# Side-chain replacements in a minibinder against Cas2

The target is the CRISPR-associated endoribonuclease Cas2.

Target sequence: MFIILVYDVGEKRVAKVLKICRKYLTWVQNSVLEGEISAANFKKLKLELKRVIDEDEDSVIFYILRTTKYSERQSMGIKKGGDELFI

Starting binder sequence: LGIIAELIREAEEAYRKARRGELSPEEMERLLRRLRRVMRSYGFEAVDLIEEPPKPPRRAHPLRAIIKFLKLLYAEAKKAQ

Folding the sequences together gives this model.
Amino acid sequence: MFIILVYDVGEKRVAKVLKICRKYLTWVQNSVLEGEISAANFKKLKLELKRVIDEDEDSVIFYILRTTKYSERQSMGIKKGGDELFI
Amino acid sequence: LGIIAELIREAEEAYRKARRGELSPEEMERLLRRLRRVMRSYGFEAVDLIEEPPKPPRRAHPLRAIIKFLKLLYAEAKKAQ
Repeated sequence: MFIILVYDVGEKRVAKVLKICRKYLTWVQNSVLEGEISAANFKKLKLELKRVIDEDEDSVIFYILRTTKYSERQSMGIKKGGDELFI
Repeated sequence: LGIIAELIREAEEAYRKARRGELSPEEMERLLRRLRRVMRSYGFEAVDLIEEPPKPPRRAHPLRAIIKFLKLLYAEAKKAQ
């Protein structure tokens, strides 16, 4: 599945959060990563992040792209293999 | 496209309120719920890492990330015109 991860985490945790995310996803811009991920690796990513974040101060949201009928996904210039930027 | 632009304005106002300490948890929850609905219409399913109810928004940082994402979405959708 293709996902976009957006985070907002405290300064003390941001470096570790980014290091974890970059094991599975590609950095797009500040606070944003994206890429193709398996269901198994998605679960691992969530577990690793849960060990680091502060549930009271931090936010991590995954936007999952569905491959269904929406041509909007293609017309939005959906990320090409990770080192391409959102425009 | 009008709806995304409207959401950006709403999120920016919420950001300003949050910086002043004036954004209630209820206001933030309503905004997030509407964002999720609109995101689904564009083919995105939003999943929060924290499966429990969202924490009260005390900081502007989540809104900054949300606004950044909305602006990217708007720019990409505009190219499709």

Every structure and outcome here is a computed prediction, and none comes from measurement.

1. The mutant combining R40K and L49V ranks far worse than the starting design, which remains the parent sequence. In a binder loop, Leu49 nestles among target Lys46, Leu49, Lys50, Ile53, Val60 and Phe62, whereas Arg40 in helix 2 has no lasting contact. Valine may be too short for this pocket, but the mutant cannot be placed reliably.

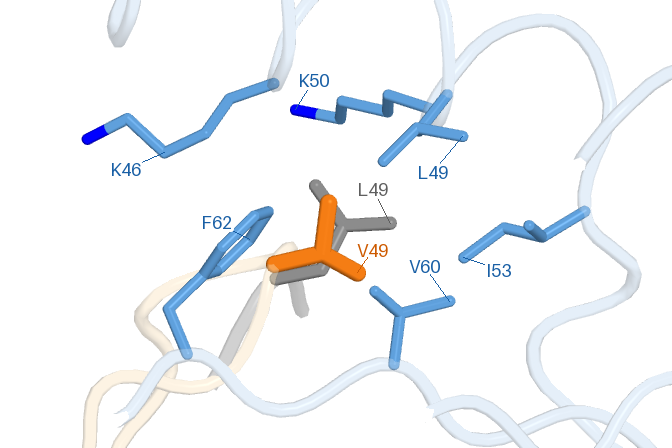
L49V beside target Lys50, Ile53 and Phe62, with the old side chain gray, the new one orange and target residues blue. These views use one predicted model apiece and draw its polar contacts as dashes; the description keeps to bonds found in a majority of the models.

2. With A65V and E76R, both in helix 3, the binder ranks far better and becomes the parent sequence. Ala65 only grazes the target, while Val65 rests against target Val6, Tyr7, Asp8, Ser59 and Ile61. Position 76 trades contact with target Met76 for a salt bridge to Glu34. Fuller packing and complementary charge may both contribute.

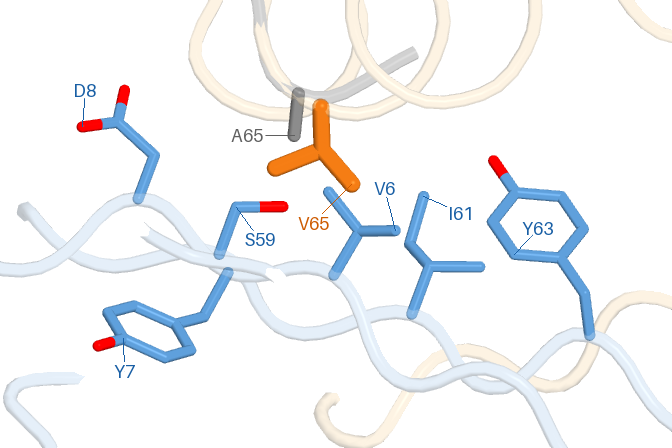
A65V near target Val6, Tyr7 and Ile61, with the old binder laid onto the new pose.

3. D48L with R76V gives a far poorer predicted binder. Asp48 in the binder's strand lightly touches target Val60 and Ile61, and Arg76 pairs with target Glu34. Valine cannot form that salt bridge, a plausible cost, though no dependable model of the complex emerges.

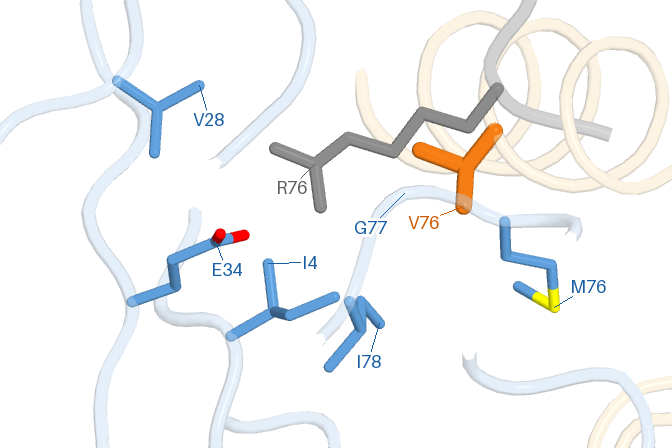
R76V overlaid on the earlier pose, near target Glu34 and Met76.

4. G43M alone is predicted to diminish binding greatly. Gly43, in the loop before the binder's strand, makes a backbone hydrogen bond with target Arg66. The mutant's placement is uncertain, but this loop may need glycine's flexibility or small size.

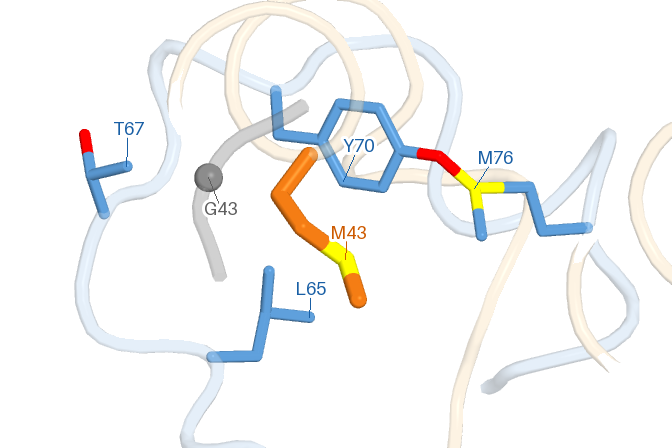
G43M overlaid on the earlier pose, near target Leu65, Thr67 and Tyr70.

5. A46V plus P62V ranks higher, and both enter the parent sequence. Strand position 46 still leans on target Tyr63, and position 62 in helix 3 still skims target Ser59 and Ile61. Elsewhere, binder Val47 gains contact with target Phe62, and binder Arg58 with target Asp56 and Asp58. Valine's preference for strands may help at position 46.

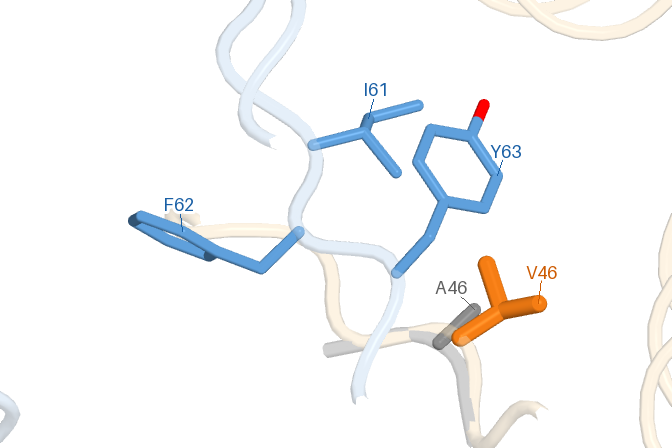
A46V beside target Ile61, Phe62 and Tyr63.

6. For K68Y and L73V in helix 3, the predicted effect is strongly negative. Lys68 lies against target Val6, Ser31 and Val32 and hydrogen-bonds to the Asn30 backbone, whereas tyrosine merely brushes target Gln29. Shortening Leu73 removes its contact with target Met76. Either loss could matter.

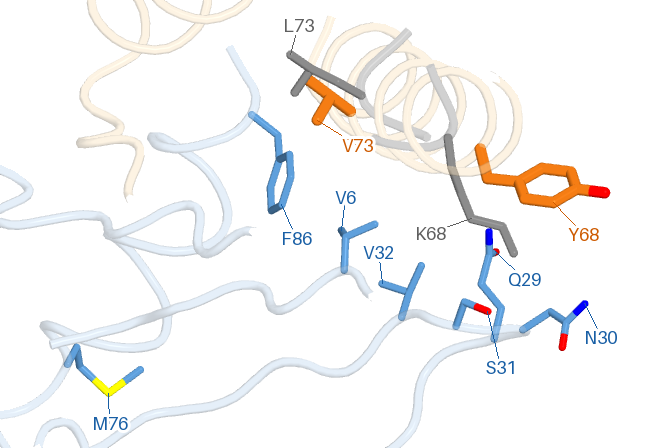
K68Y and L73V with target Gln29, Asn30, Val32 and Met76.

7. F44R together with R58K ranks far lower. At strand position 44, arginine hydrogen-bonds to target Tyr63 but loses target Ile4 and Met76, and its charge probably suits these nonpolar surroundings poorly. In helix 3, Lys58 bonds to the backbone of target Glu55, giving up arginine's contacts with Asp56 and Asp58.

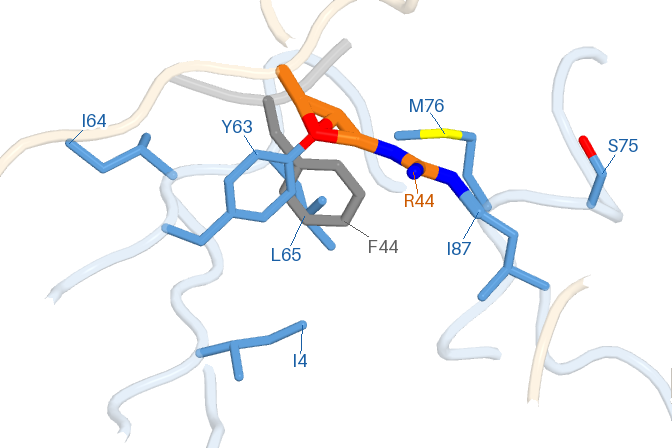
F44R among target Ile4, Tyr63, Leu65 and Met76.

8. The strand replacements V47P and D48E make a much poorer predicted binder. Proline lacks an amide hydrogen, and Val47's backbone hydrogen bond with target Phe62 disappears. Glu48 leaves target Ile61 for a salt bridge with target Lys46, but disrupted strand pairing likely outweighs that gain.

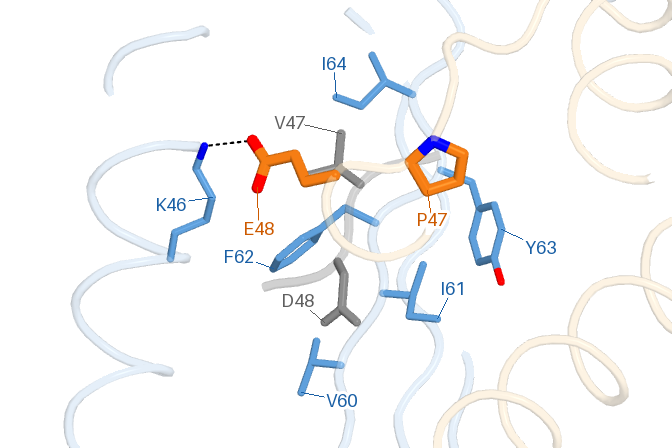
V47P and D48E beside target Lys46, Ile61 and Phe62.

9. F44I and A77M are predicted to boost binding, and both join the parent sequence. Ile44 keeps phenylalanine's contacts with target Tyr63 and Leu65 but not Ile4 and Met76. In helix 3, Met77 loses alanine's faint contact with target Ser75 and Met76. These contacts do not explain the improvement.

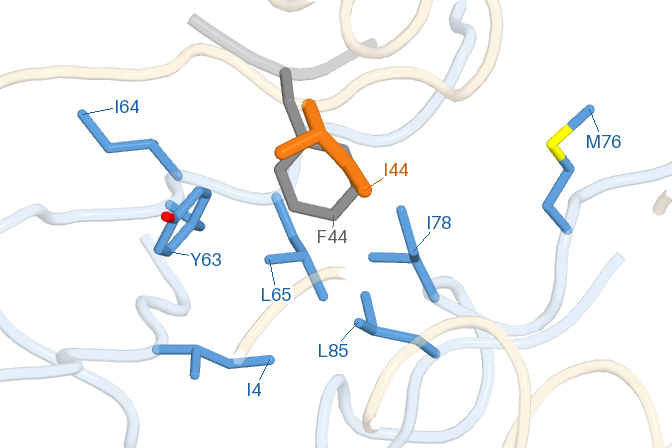
F44I near target Ile4, Tyr63 and Leu65.

10. The mutant carrying L49Y and R76M ranks far worse. Tyr49 retains only Ile53 and Val60 of the target pocket and loses the backbone hydrogen bond to Val60. Binder Met76 touches target Gly82 instead of pairing with Glu34, so two separate anchors appear to suffer.

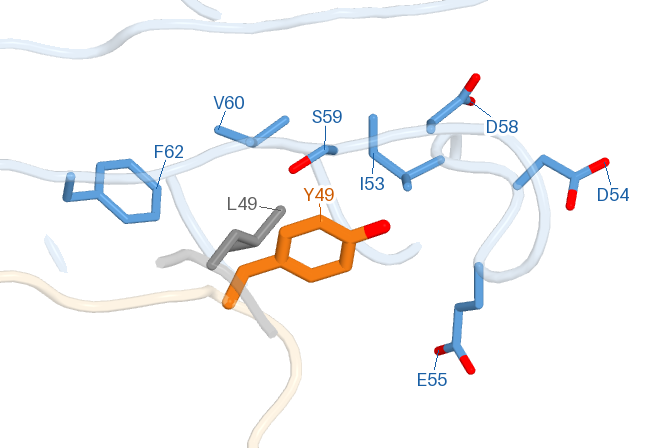
L49Y beside target Ile53, Val60 and Phe62.

11. L72M with A80L, both in helix 3, ranks about the same, and neither is kept. Met72 sits more firmly against target Ile4 and Val32, and Leu80 reaches target Lys69 and Tyr70, while binder Asp48 loses target Ile61. Added contact does not necessarily improve a design.

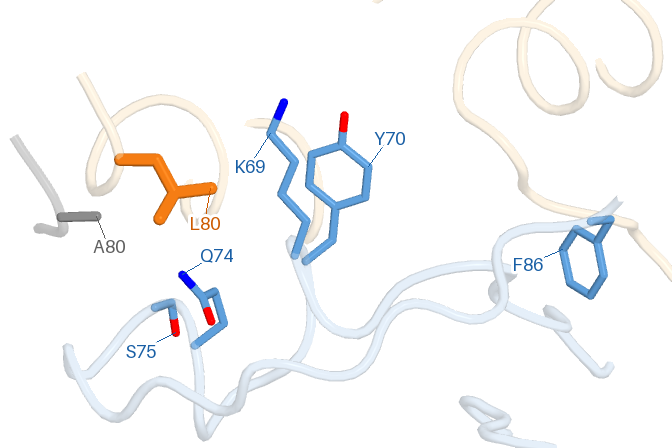
A80L near target Lys69 and Tyr70.

12. E45I and V65H have a large negative predicted effect. Strand position 45 keeps its backbone bond with target Ile64 but forfeits a salt bridge to target Arg66. His65 loses valine's contacts with target Tyr7, Ser59 and Ile61, suggesting that a larger, polar ring fits poorly there.

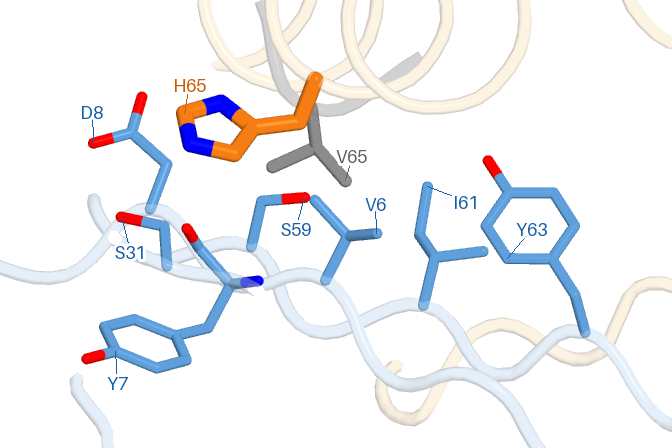
V65H among target Val6, Asp8, Ser59 and Ile61.

13. The loop replacements L49F and I50F rank lower. Phe49 preserves leucine's pocket contacts and backbone bond, and Phe50 still meets target Ile53 and Glu55. Binder Asp48 loses target Ile61, but the contacts otherwise offer little explanation.

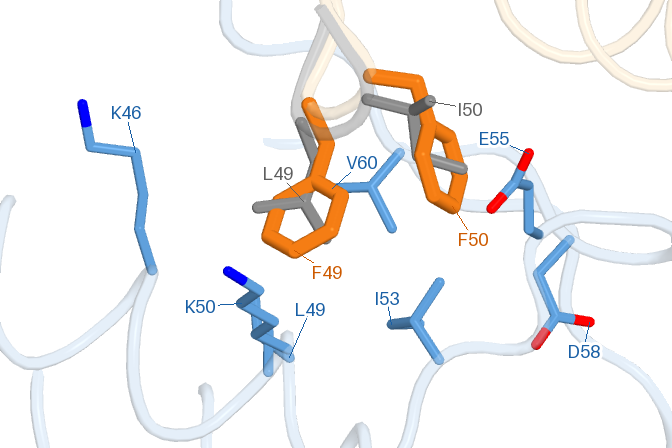
L49F and I50F beside target Lys50, Ile53 and Glu55.

14. R58Q plus R76L is predicted to diminish binding sharply. Gln58 shifts from target Asp58 toward Glu55, while Leu76 touches target Ile78 in place of the Glu34 salt bridge. Each replacement removes a positive charge near acidic target residues, which may account for the drop.

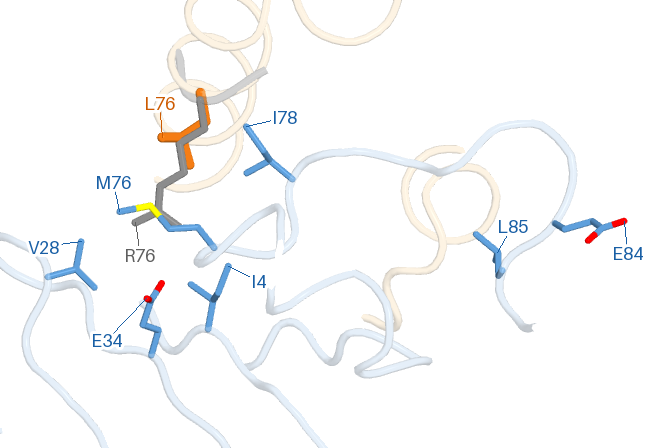
R76L near target Glu34 and Ile78.

15. D48E and H61R leave the ranking essentially unchanged, so the parent sequence stays. Position 48 still contacts target Ile61. In helix 3, His61 already hydrogen-bonds to target Asp8 and the Glu57 backbone. Arginine forms salt bridges with target Asp8, Glu57 and Asp58, but repulsion from nearby target Arg13 may offset them.

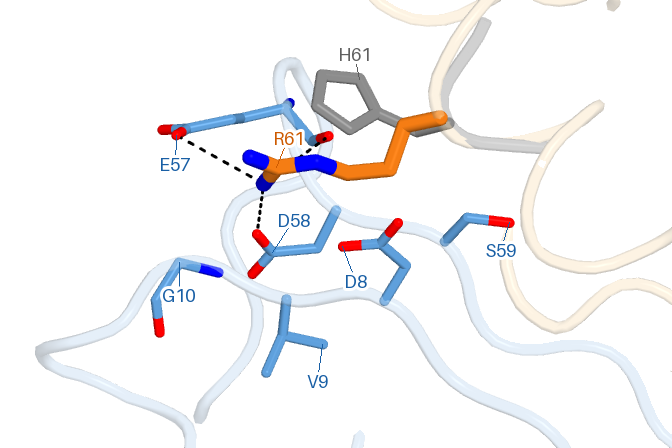
H61R beside target Asp8, Glu57 and Asp58.

16. L35H by itself yields a better predicted binder and is carried into the parent sequence. Leu35 in helix 2 has no persistent target contact, whereas histidine both rests against target Tyr63 and hydrogen-bonds to it. The gain probably reflects a polar ring that suits tyrosine's aromatic surface and hydroxyl.

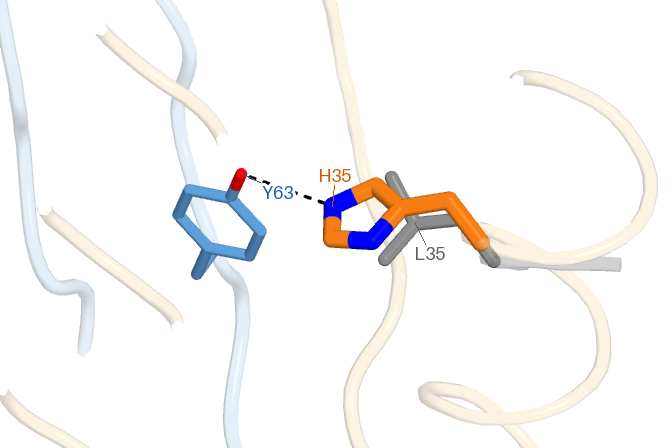
L35H beside target Tyr63.

17. With H35I and L49W, the mutant ranks much lower. Ile35 gives up both interactions with target Tyr63. Trp49 keeps the backbone bond to target Val60 but loses target Lys46, Leu49 and Ile53, as though too bulky to settle into the pocket.

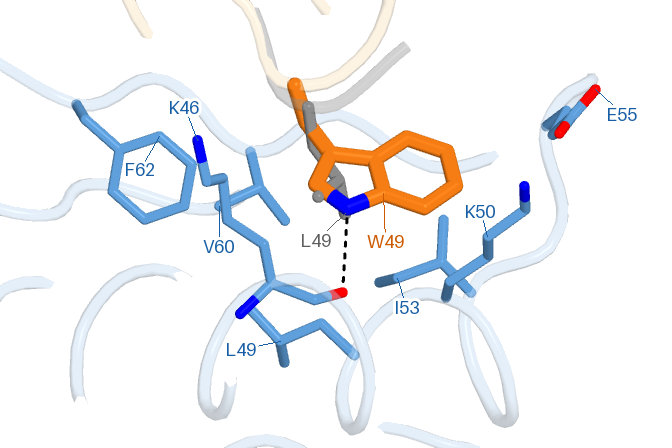
L49W near target Lys50, Glu55, Val60 and Phe62.

18. Y42F combined with L49D ranks worse. Position 42 in helix 2 gains only a glancing contact with target Thr67. Asp49 all but leaves the pocket, and binder Ile50 loses target Ile53 and Glu55. A short, charged side chain seems a poor match for this largely nonpolar site.

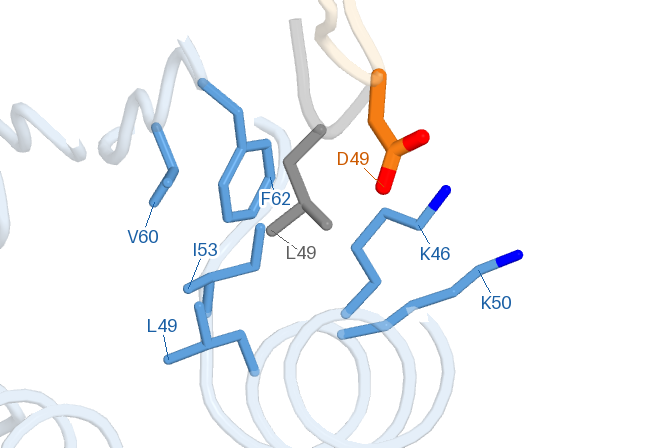
L49D with target Ile53, Val60 and Phe62.

The best design overall is mutant 16, which carries L35H, F44I, A46V, P62V, A65V, E76R and A77M. It ranks far better than the start, and its interface is predicted with confidence.

Final binder sequence: LGIIAELIREAEEAYRKARRGELSPEEMERLLRRHRRVMRSYGIEVVDLIEEPPKPPRRAHVLRVIIKFLKLLYARMKKAQ

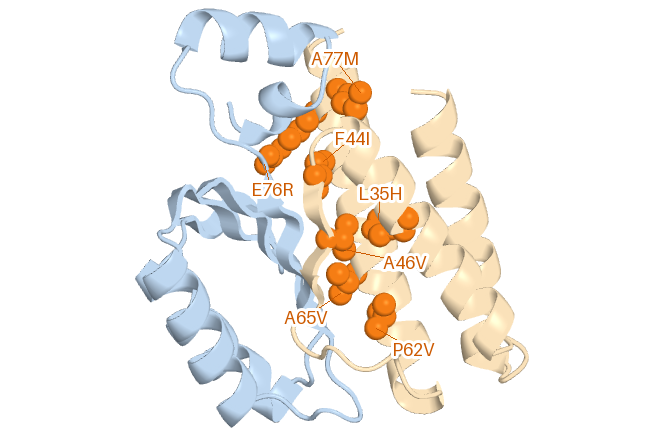
The final complex, with the target pale blue, the binder pale orange and side chains that differ from the start as orange spheres.

The predictions favor a binder that pairs its backbone with the target's strand, joining binder Glu45, Val47 and Leu49 to target Ile64, Phe62 and Val60. Nonpolar side chains support this pairing: binder Ile44, Val46 and Phe69 around target Tyr63, binder Val65 against target Val6 and Ile61, and binder Leu49 in the pocket beside target Ile53. Among polar contacts, they favor binder His35 at target Tyr63, Arg76 at target Glu34, Lys68 at target Asn30, and Arg58, His61 and Arg64 along the target's acidic patch of Asp8 and Asp56 to Asp58.

The predictions disfavor methionine in place of binder Gly43. They also count against designs with proline in the strand, arginine at 44, histidine at 65, an uncharged residue at 76, or a smaller, aromatic or acidic residue at 49. Only L35H and G43M are tested alone, so the other preferences are inferred from paired replacements and modelled contacts.